# Antibody mutations at the surface of human PPT2

Human PPT2 is a lysosomal thioesterase. The site considered here was a patch of helices and connecting loops, where aromatic and aliphatic side chains lay among charged ones.

Target sequence: SYKPVIVVHGLFDSSYSFRHLLEYINETHPGTVVTVLDLFDGRESLRPLWEQVQGFREAVVPIMAKAPQGVHLICYSQGGLVCRALLSVMDDHNVDSFISLSSPQMGQYGDTDYLKWLFPTSMRSNLYRICYSPWGQEFSICNYWHDPHHDDLYLNASSFLALINGERDHPNATVWRKNFLRVGHLVLIGGPDDGVITPWQSSFFGFYDANETVLEMEEQLVYLRDSFGLKTLLARGAIVRCPMAGISHTAWHSNRTLYETCIEPWLS

Starting antibody Fv: VH: QVQLVQSGAEVKKPGSSVKVSCKASGYTFSSYAISWVRQAPGQGLEYLGYIIPIFEFKNYNEKFKGRVTITADKSTSTAYMELSSLRSEDTAVYYCARVDFDEYGSYPMDVWGQGTMVTVSS VL: DVVMTQSPLSLPVTLGQPASISCRSSQSLVWRDGNTRLNWFQQRPGQSPRRLIYKVSDRDSGVPDRFSGSGSGTDFTLKISRVEAEDVGVYYCMQSTHKPFTFGQGTKLEIK

A model of the two together, with the target as the first chain:
Amino acid sequence: SYKPVIVVHGLFDSSYSFRHLLEYINETHPGTVVTVLDLFDGRESLRPLWEQVQGFREAVVPIMAKAPQGVHLICYSQGGLVCRALLSVMDDHNVDSFISLSSPQMGQYGDTDYLKWLFPTSMRSNLYRICYSPWGQEFSICNYWHDPHHDDLYLNASSFLALINGERDHPNATVWRKNFLRVGHLVLIGGPDDGVITPWQSSFFGFYDANETVLEMEEQLVYLRDSFGLKTLLARGAIVRCPMAGISHTAWHSNRTLYETCIEPWLS
Amino acid sequence: QVQLVQSGAEVKKPGSSVKVSCKASGYTFSSYAISWVRQAPGQGLEYLGYIIPIFEFKNYNEKFKGRVTITADKSTSTAYMELSSLRSEDTAVYYCARVDFDEYGSYPMDVWGQGTMVTVSS
Amino acid sequence: DVVMTQSPLSLPVTLGQPASISCRSSQSLVWRDGNTRLNWFQQRPGQSPRRLIYKVSDRDSGVPDRFSGSGSGTDFTLKISRVEAEDVGVYYCMQSTHKPFTFGQGTKLEIK
Repeated sequence: SYKPVIVVHGLFDSSYSFRHLLEYINETHPGTVVTVLDLFDGRESLRPLWEQVQGFREAVVPIMAKAPQGVHLICYSQGGLVCRALLSVMDDHNVDSFISLSSPQMGQYGDTDYLKWLFPTSMRSNLYRICYSPWGQEFSICNYWHDPHHDDLYLNASSFLALINGERDHPNATVWRKNFLRVGHLVLIGGPDDGVITPWQSSFFGFYDANETVLEMEEQLVYLRDSFGLKTLLARGAIVRCPMAGISHTAWHSNRTLYETCIEPWLS
Repeated sequence: QVQLVQSGAEVKKPGSSVKVSCKASGYTFSSYAISWVRQAPGQGLEYLGYIIPIFEFKNYNEKFKGRVTITADKSTSTAYMELSSLRSEDTAVYYCARVDFDEYGSYPMDVWGQGTMVTVSS
Repeated sequence: DVVMTQSPLSLPVTLGQPASISCRSSQSLVWRDGNTRLNWFQQRPGQSPRRLIYKVSDRDSGVPDRFSGSGSGTDFTLKISRVEAEDVGVYYCMQSTHKPFTFGQGTKLEIK
């Protein structure tokens, strides 16, 4: 039989968004138990990411306990950050495949669809003033906002991303790295036509330098220092990169070709 | 100049709800947070929560969880605070106040509304 | 919750004399960016509060230079070098480092 699959949604999202993904899994892996976690949906997805990690942890424990051979995670958009933190804080997780579906793993520095329709002038150059404050860090978007032009503020103010990336010292960093490295495979999915994740290479642990030139995963300091295990996972052959052009941000979980190419092979 | 003008005084029965408005002028409404504070007669100041209108980010004092709702209408530059299941101890002056965000930090309540007296009596 | 404790709670002062108000927090108010978010407010009788000082010692525009703030960590002081009749009211310290944001009990300043 197939390992159970746990699905974690993104910002302003709900379990209904994954109905097509559920259909694809049922067709290719009949009998697979799939749980789409219905926590922090809609506006609740704006709650601090550490609060979300705590709630999702409580929800996954009984699922993992019933599947001693392991489970798979499919984590979409903001949900991929929740899942990566989850894998770091749980010393007893049994996740085989961690499938990160167009997630801002190195952060976000771009006008989201949310920002574009709310505010006609670009906000990305000014958002650091809100996000790098005690007021802003109470909201999930600000927990992974990564302004390459104010990196010192990011490093000092981030309550989440700078910590799980090992960019700011934390007493649990060594334990978090050990726990994350227990994952069987890290499957990174994203593409240039996403339209929301900025830079789209954030889904592959790439990000801007101070000149907004994208540095790929292997050029990032967190990779080179192996701060949370990326270099170790790559050397182990555990990182799968599956880029696909032509898919918009809201279509990753409803594209059959994407599923068959990037997700299906990892749902043993 | 920068102004926050609140709706008028209200008399309410226990168990009902009240919605106080706070209309902003003289600045870019969506780029500043609006916080809400109350003051019972003869008492000190008590923080209720805030909203950052540009993202509709809302944060509430846990003490009022489930009873307070803070909203904003960017098109009218107006923030609202609604308190439900009113009790006599909710009798207070309710203030809105602006939060300034700048490059070097965030510092609250640089501009205050005139206050709205809410009286809860049977 | 961070408890903010003011002392004294009542402060009768002779016109032209100095006044000093103490504020102590139950936790450090230094946020991880290095900034201390301790603020002082004045509420004159019948009026809304008005911010006097933010960031421990920075005076707001239009606040007379007889008002000064000082302190660090958990201990803060508001001083009025020469009290004037218009200074009558209640003074509050407030921390905005830790949620929920909290105020001191207030210090009522009166002219004797």

Residues are numbered sequentially along each chain, and antibody residues carry the prefix VH or VL. No affinity was measured, so every structure and outcome below is a computed prediction.

## 1. VH K58W

VH Lys58, in CDR-H2, held its positive charge close to that of target Arg43. With tryptophan in its place, the complex was predicted to be about as stable as before, and the starting design remained the running best.

VH Trp58 found no consistent partner, while neighbouring VH Phe57 lost contact with target Ile141. Any relief of charge repulsion may have been offset by the difficulty of housing a large ring.

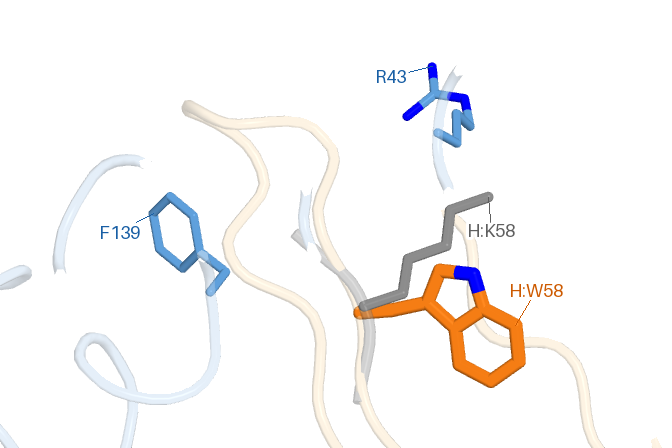
VH K58W near target Arg43 and Phe139, with the old side chain gray, the new one orange and target residues blue. The close-ups each come from a single predicted structure, whose polar contacts are dashed; some don't hold up in repeat predictions, and the text doesn't count them.

## 2. VH V99Y

VH Val99, in CDR-H3, rested against target Trp135. The predicted effect of V99Y on binding, judged against the running best, was a large reduction, and valine was retained.

The variant could not be placed reliably on the target, leaving its contacts uncertain. A space suited to compact valine plausibly had no room for a phenol ring.

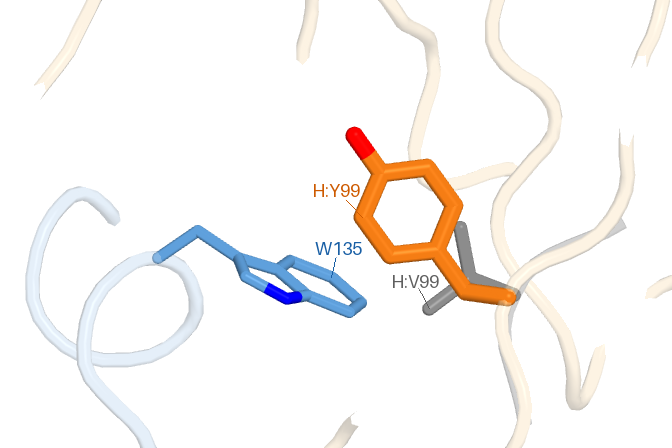
VH V99Y with target Trp135.

## 3. VH K58A

This mutation shortened VH Lys58, the like-charged neighbour of target Arg43, to alanine. The binder bearing K58A was predicted to hold the target far better than the running best, and replaced it.

VH Ala58 only grazed target Phe139, but VH Ile52 and VH Phe55 now packed against that ring, and the VH Phe55 backbone hydrogen-bonded to target Arg43. Since tryptophan had also removed the charge, the gain probably required a small side chain that let the loop resettle.

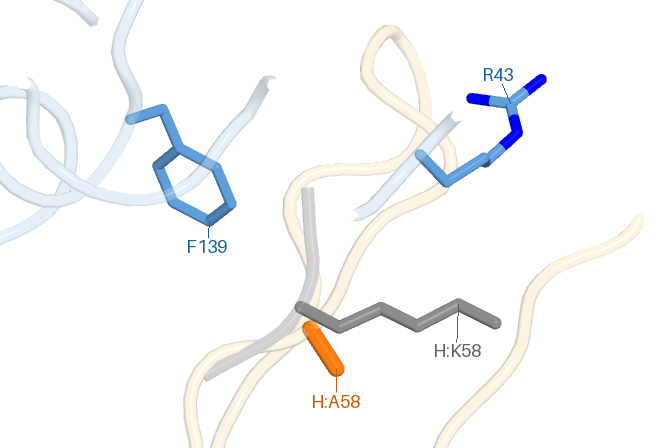
VH K58A with target Arg43 and Phe139.

## 4. VH F57Y

VH Phe57, in CDR-H2, lay across target Arg43, Glu44, Leu46, Arg47 and Phe139. Once the binder acquired F57Y, the computed stability of the complex was essentially unchanged, so the running best stood.

VH Tyr57 touched target Leu46, Glu138 and Phe139, and hydrogen-bonded to the Glu138 backbone. The new bond may merely have compensated for the packing given up.

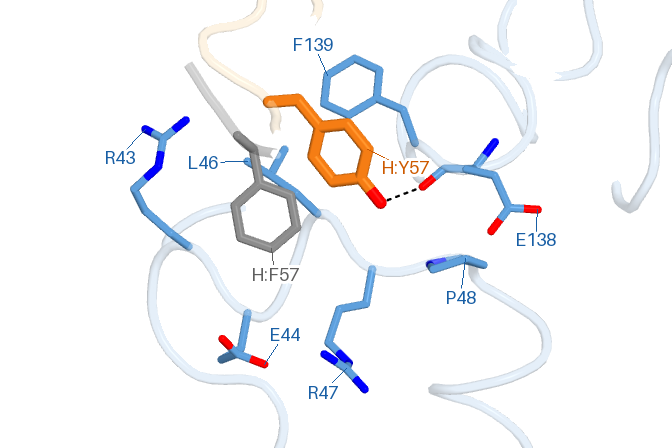
VH F57Y with target Arg43, Leu46, Glu138, Phe139 and nearby residues.

## 5. VH I52K

VH Ile52, in CDR-H2, made hydrophobic contact with target Ile130 and Phe139. The modelled effect of I52K was a large loss of binding relative to the running best, and the mutation was discarded.

No trustworthy arrangement of the complex emerged. Burying a lysine charge among nonpolar side chains is costly, which probably explained the result.

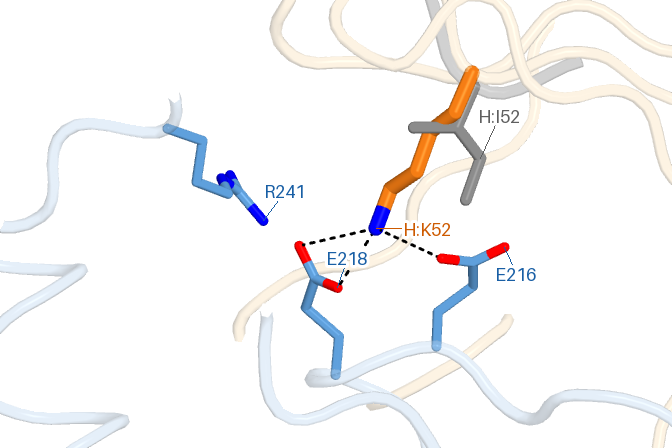
VH I52K with target Glu216, Glu218 and Arg241, the earlier binder superimposed on the variant's pose.

## 6. VH F57V

Valine replaced the VH Phe57 ring, which reached from target Arg43, Glu44, Leu46 and Arg47 to Phe139. The binder bearing F57V was expected to stick less well than the running best, and was set aside.

VH Val57 kept target Leu46 and Phe139. Elsewhere, packing was lost between VH Asn59 and target Glu138, and between VL Arg32 and target Asn156 and Ala157. Valine branches close to the backbone and may have shifted the loop unfavourably.

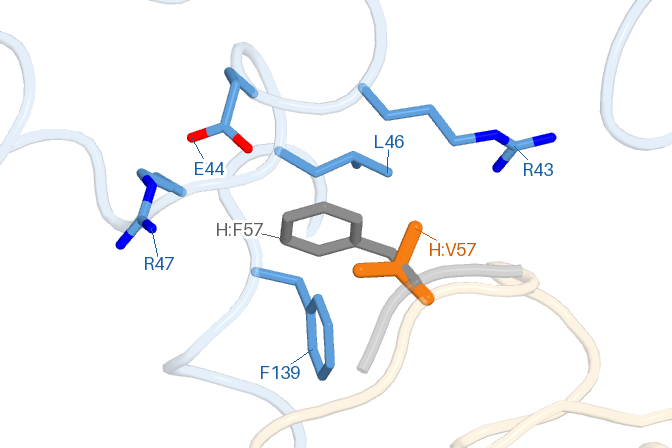
VH F57V with target Arg43, Glu44, Leu46, Arg47 and Phe139.

## 7. VH F57A

The same VH Phe57 side chain, spanning target Phe139 and the stretch around Leu46, was cut to a methyl group. With F57A, the complex was predicted to be more stable, and this variant became the running best.

VH Ala57 touched only target Phe139, while VH Phe55 gained target Leu127 and Ile130. Size alone could not explain the series, since valine had fared worse than either ring. A small, unbranched residue perhaps allowed its neighbours to fit more closely.

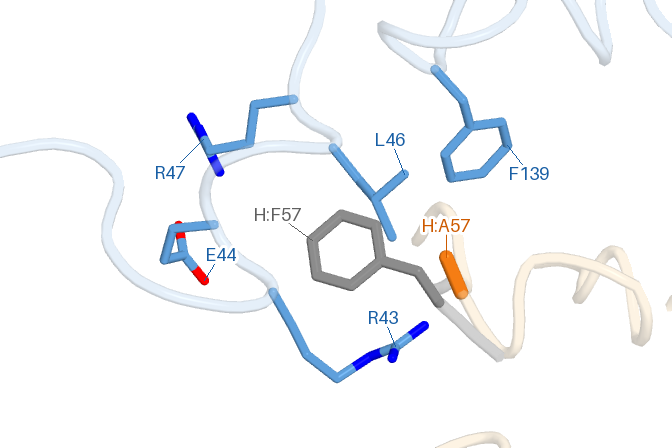
VH F57A with target Arg43, Glu44, Leu46, Arg47 and Phe139.

## 8. VH S106H

VH Ser106, in CDR-H3, lightly brushed target Ser133, Pro134 and Trp135. Judged against the running best, the effect of S106H was a reduction in predicted binding, so serine stayed.

VH His106 hydrogen-bonded to the backbone of target Arg129 and Tyr132 and pressed against Ser133 and Trp135, while VH Ile54 lost target Met123. These contacts did not readily explain the decline; crowding or the cost of desolvating histidine may have outweighed the new bonds.

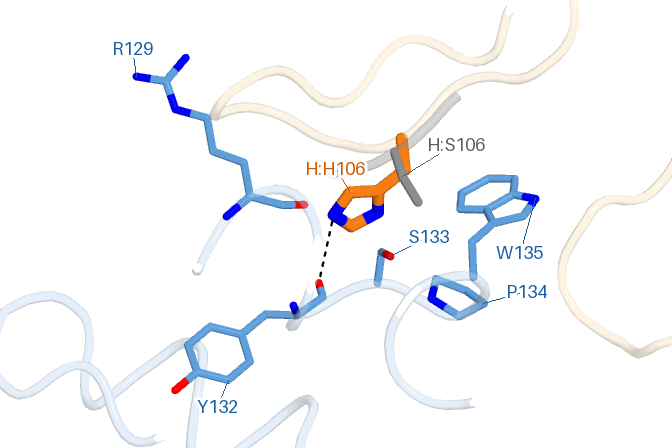
VH S106H with target Arg129, Tyr132, Ser133, Pro134 and Trp135.

## 9. VL R37W

VL Arg37, in CDR-L1, leaned on target Pro134. The binder bearing R37W was predicted to stick about as well as the running best, which was kept.

VL Trp37 still met target Pro134. VH Glu103 gained target Tyr128 and VL Ser96 gained target Trp135, but VL Lys99 no longer packed against target Glu138, nor VH Phe55 against target Ile130. The gains and losses apparently balanced.

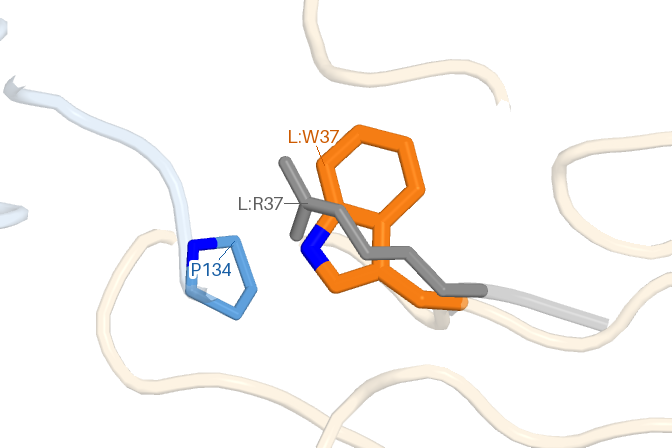
VL R37W with target Pro134.

## 10. VL W31V

VL Trp31, in CDR-L1, covered target Tyr132, Ser133, Pro134, Gln137 and Ala157. When the binder acquired W31V, the modelled complex became less stable, and the mutation was dropped.

VL Val31 made no lasting contact, and adjacent VL Arg32 lost its packing and hydrogen bond with target Ala157. Valine was probably too small to span the surface that the indole had covered.

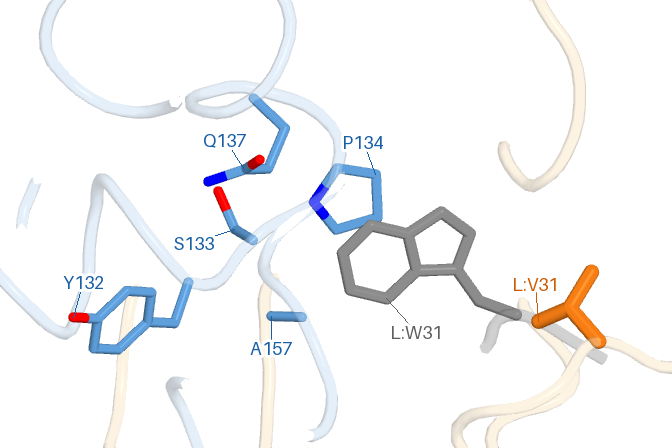
VL W31V with target Tyr132, Ser133, Pro134, Gln137 and Ala157.

## 11. VL R37Y

Tyrosine replaced VL Arg37 where it touched target Pro134. The computed effect of R37Y on binding was an improvement over the running best, and the mutation was carried forward.

VL Tyr37 lay against the same proline. The surrounding changes resembled those with tryptophan, except that VL Lys99 stayed packed against target Glu138. Aromatic faces often pair well with proline, and the smaller ring may have done so without disturbing CDR-L3.

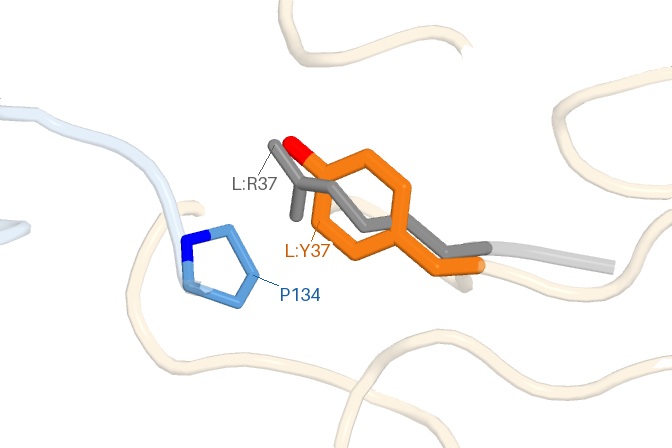
VL R37Y with target Pro134.

## 12. VH E56Y

VH Glu56, in CDR-H2, touched target Leu118 and held target Arg43 through a salt bridge and a backbone hydrogen bond. The binder bearing E56Y was expected to bind about as well as the running best, and was not adopted.

VH Tyr56 kept the backbone bond and packed against both target residues. This suggested that aromatic packing could stand in for the salt bridge.

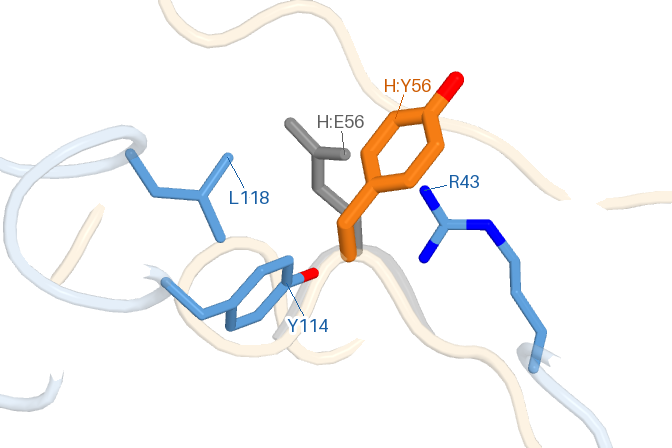
VH E56Y with target Arg43, Tyr114 and Leu118.

## 13. VL S96V

VL Ser96, in CDR-L3, sat against target Trp135. With S96V, the complex was predicted to be roughly as stable as before, leaving the running best unchanged.

VL Val96 preserved that contact. VL Lys99 gained a salt bridge to target Glu51 but lost its hydrogen bond to the target Pro134 backbone. The position seemed to accept either compact side chain.

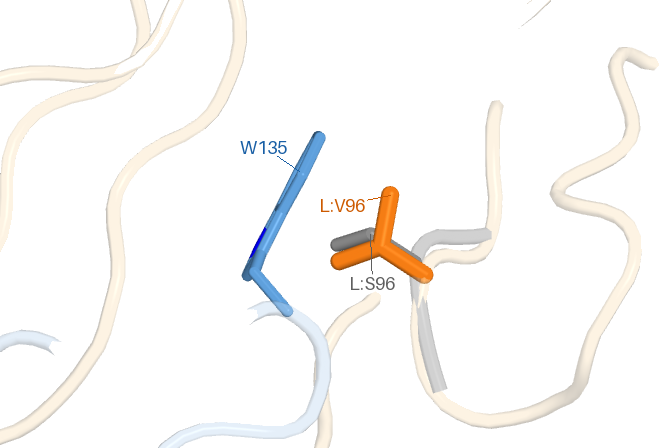
VL S96V with target Trp135.

## 14. VL W31H

Histidine replaced VL Trp31, whose indole lay over target Tyr132, Ser133, Pro134, Gln137 and Ala157. Against the running best, the predicted effect of W31H was reduced binding, so tryptophan remained.

VL His31 reached only target Pro134, and VL Arg32 ceased packing against target Ala157 and Ser159. Together with the valine variant, this implied that the breadth of the indole mattered and that a smaller aromatic ring was insufficient.

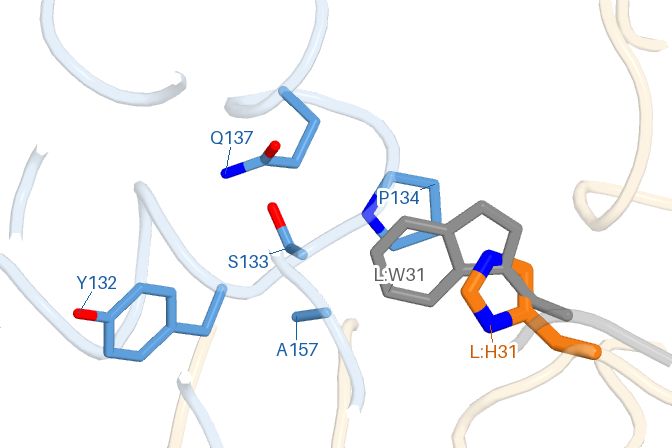
VL W31H with target Tyr132, Ser133, Pro134, Gln137 and Ala157.

## The resulting design and the preferences of PPT2

The best design combined VH K58A, VH F57A and VL R37Y. Its interface was modelled with confidence, and its predicted binding was far better than that of the start.

Final sequence: VH: QVQLVQSGAEVKKPGSSVKVSCKASGYTFSSYAISWVRQAPGQGLEYLGYIIPIFEAANYNEKFKGRVTITADKSTSTAYMELSSLRSEDTAVYYCARVDFDEYGSYPMDVWGQGTMVTVSS VL: DVVMTQSPLSLPVTLGQPASISCRSSQSLVWRDGNTYLNWFQQRPGQSPRRLIYKVSDRDSGVPDRFSGSGSGTDFTLKISRVEAEDVGVYYCMQSTHKPFTFGQGTKLEIK

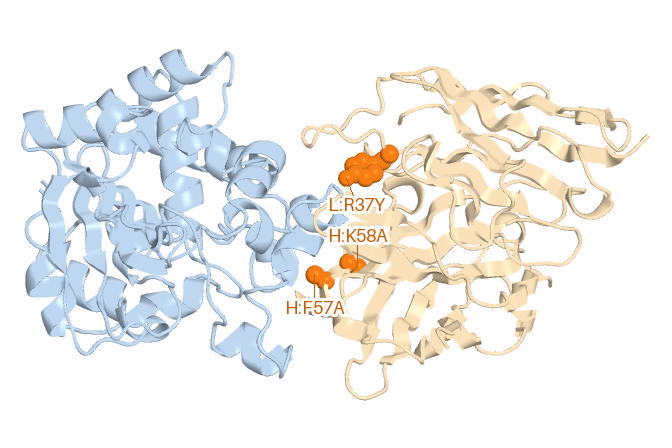
The whole final complex, with PPT2 pale blue, the antibody pale orange and side chains differing from the start as orange spheres.

The predictions favoured a binder that enclosed target Trp135 with VH Tyr50, VH Val99, VH Phe101, VH Pro108 and VL Phe101. Hydrophobic VH Ile52, VH Ile54 and VH Phe55 covered the patch around target Leu127, Ile130 and Phe139, and alanine was the best residue tried at VH positions 57 and 58. Around target Pro134, the preference was for broad tryptophan at VL position 31 and tyrosine at VL position 37. VH position 56 and VL position 96 each tolerated the alternative tried.

The predictions argued against positive charge at VH position 52 and probably 58, bulky rings at VH positions 99 and 106, valine at VH position 57, and smaller residues at VL position 31. Overall, they favoured side chains that suited the available space, even when a larger residue touched more of the target.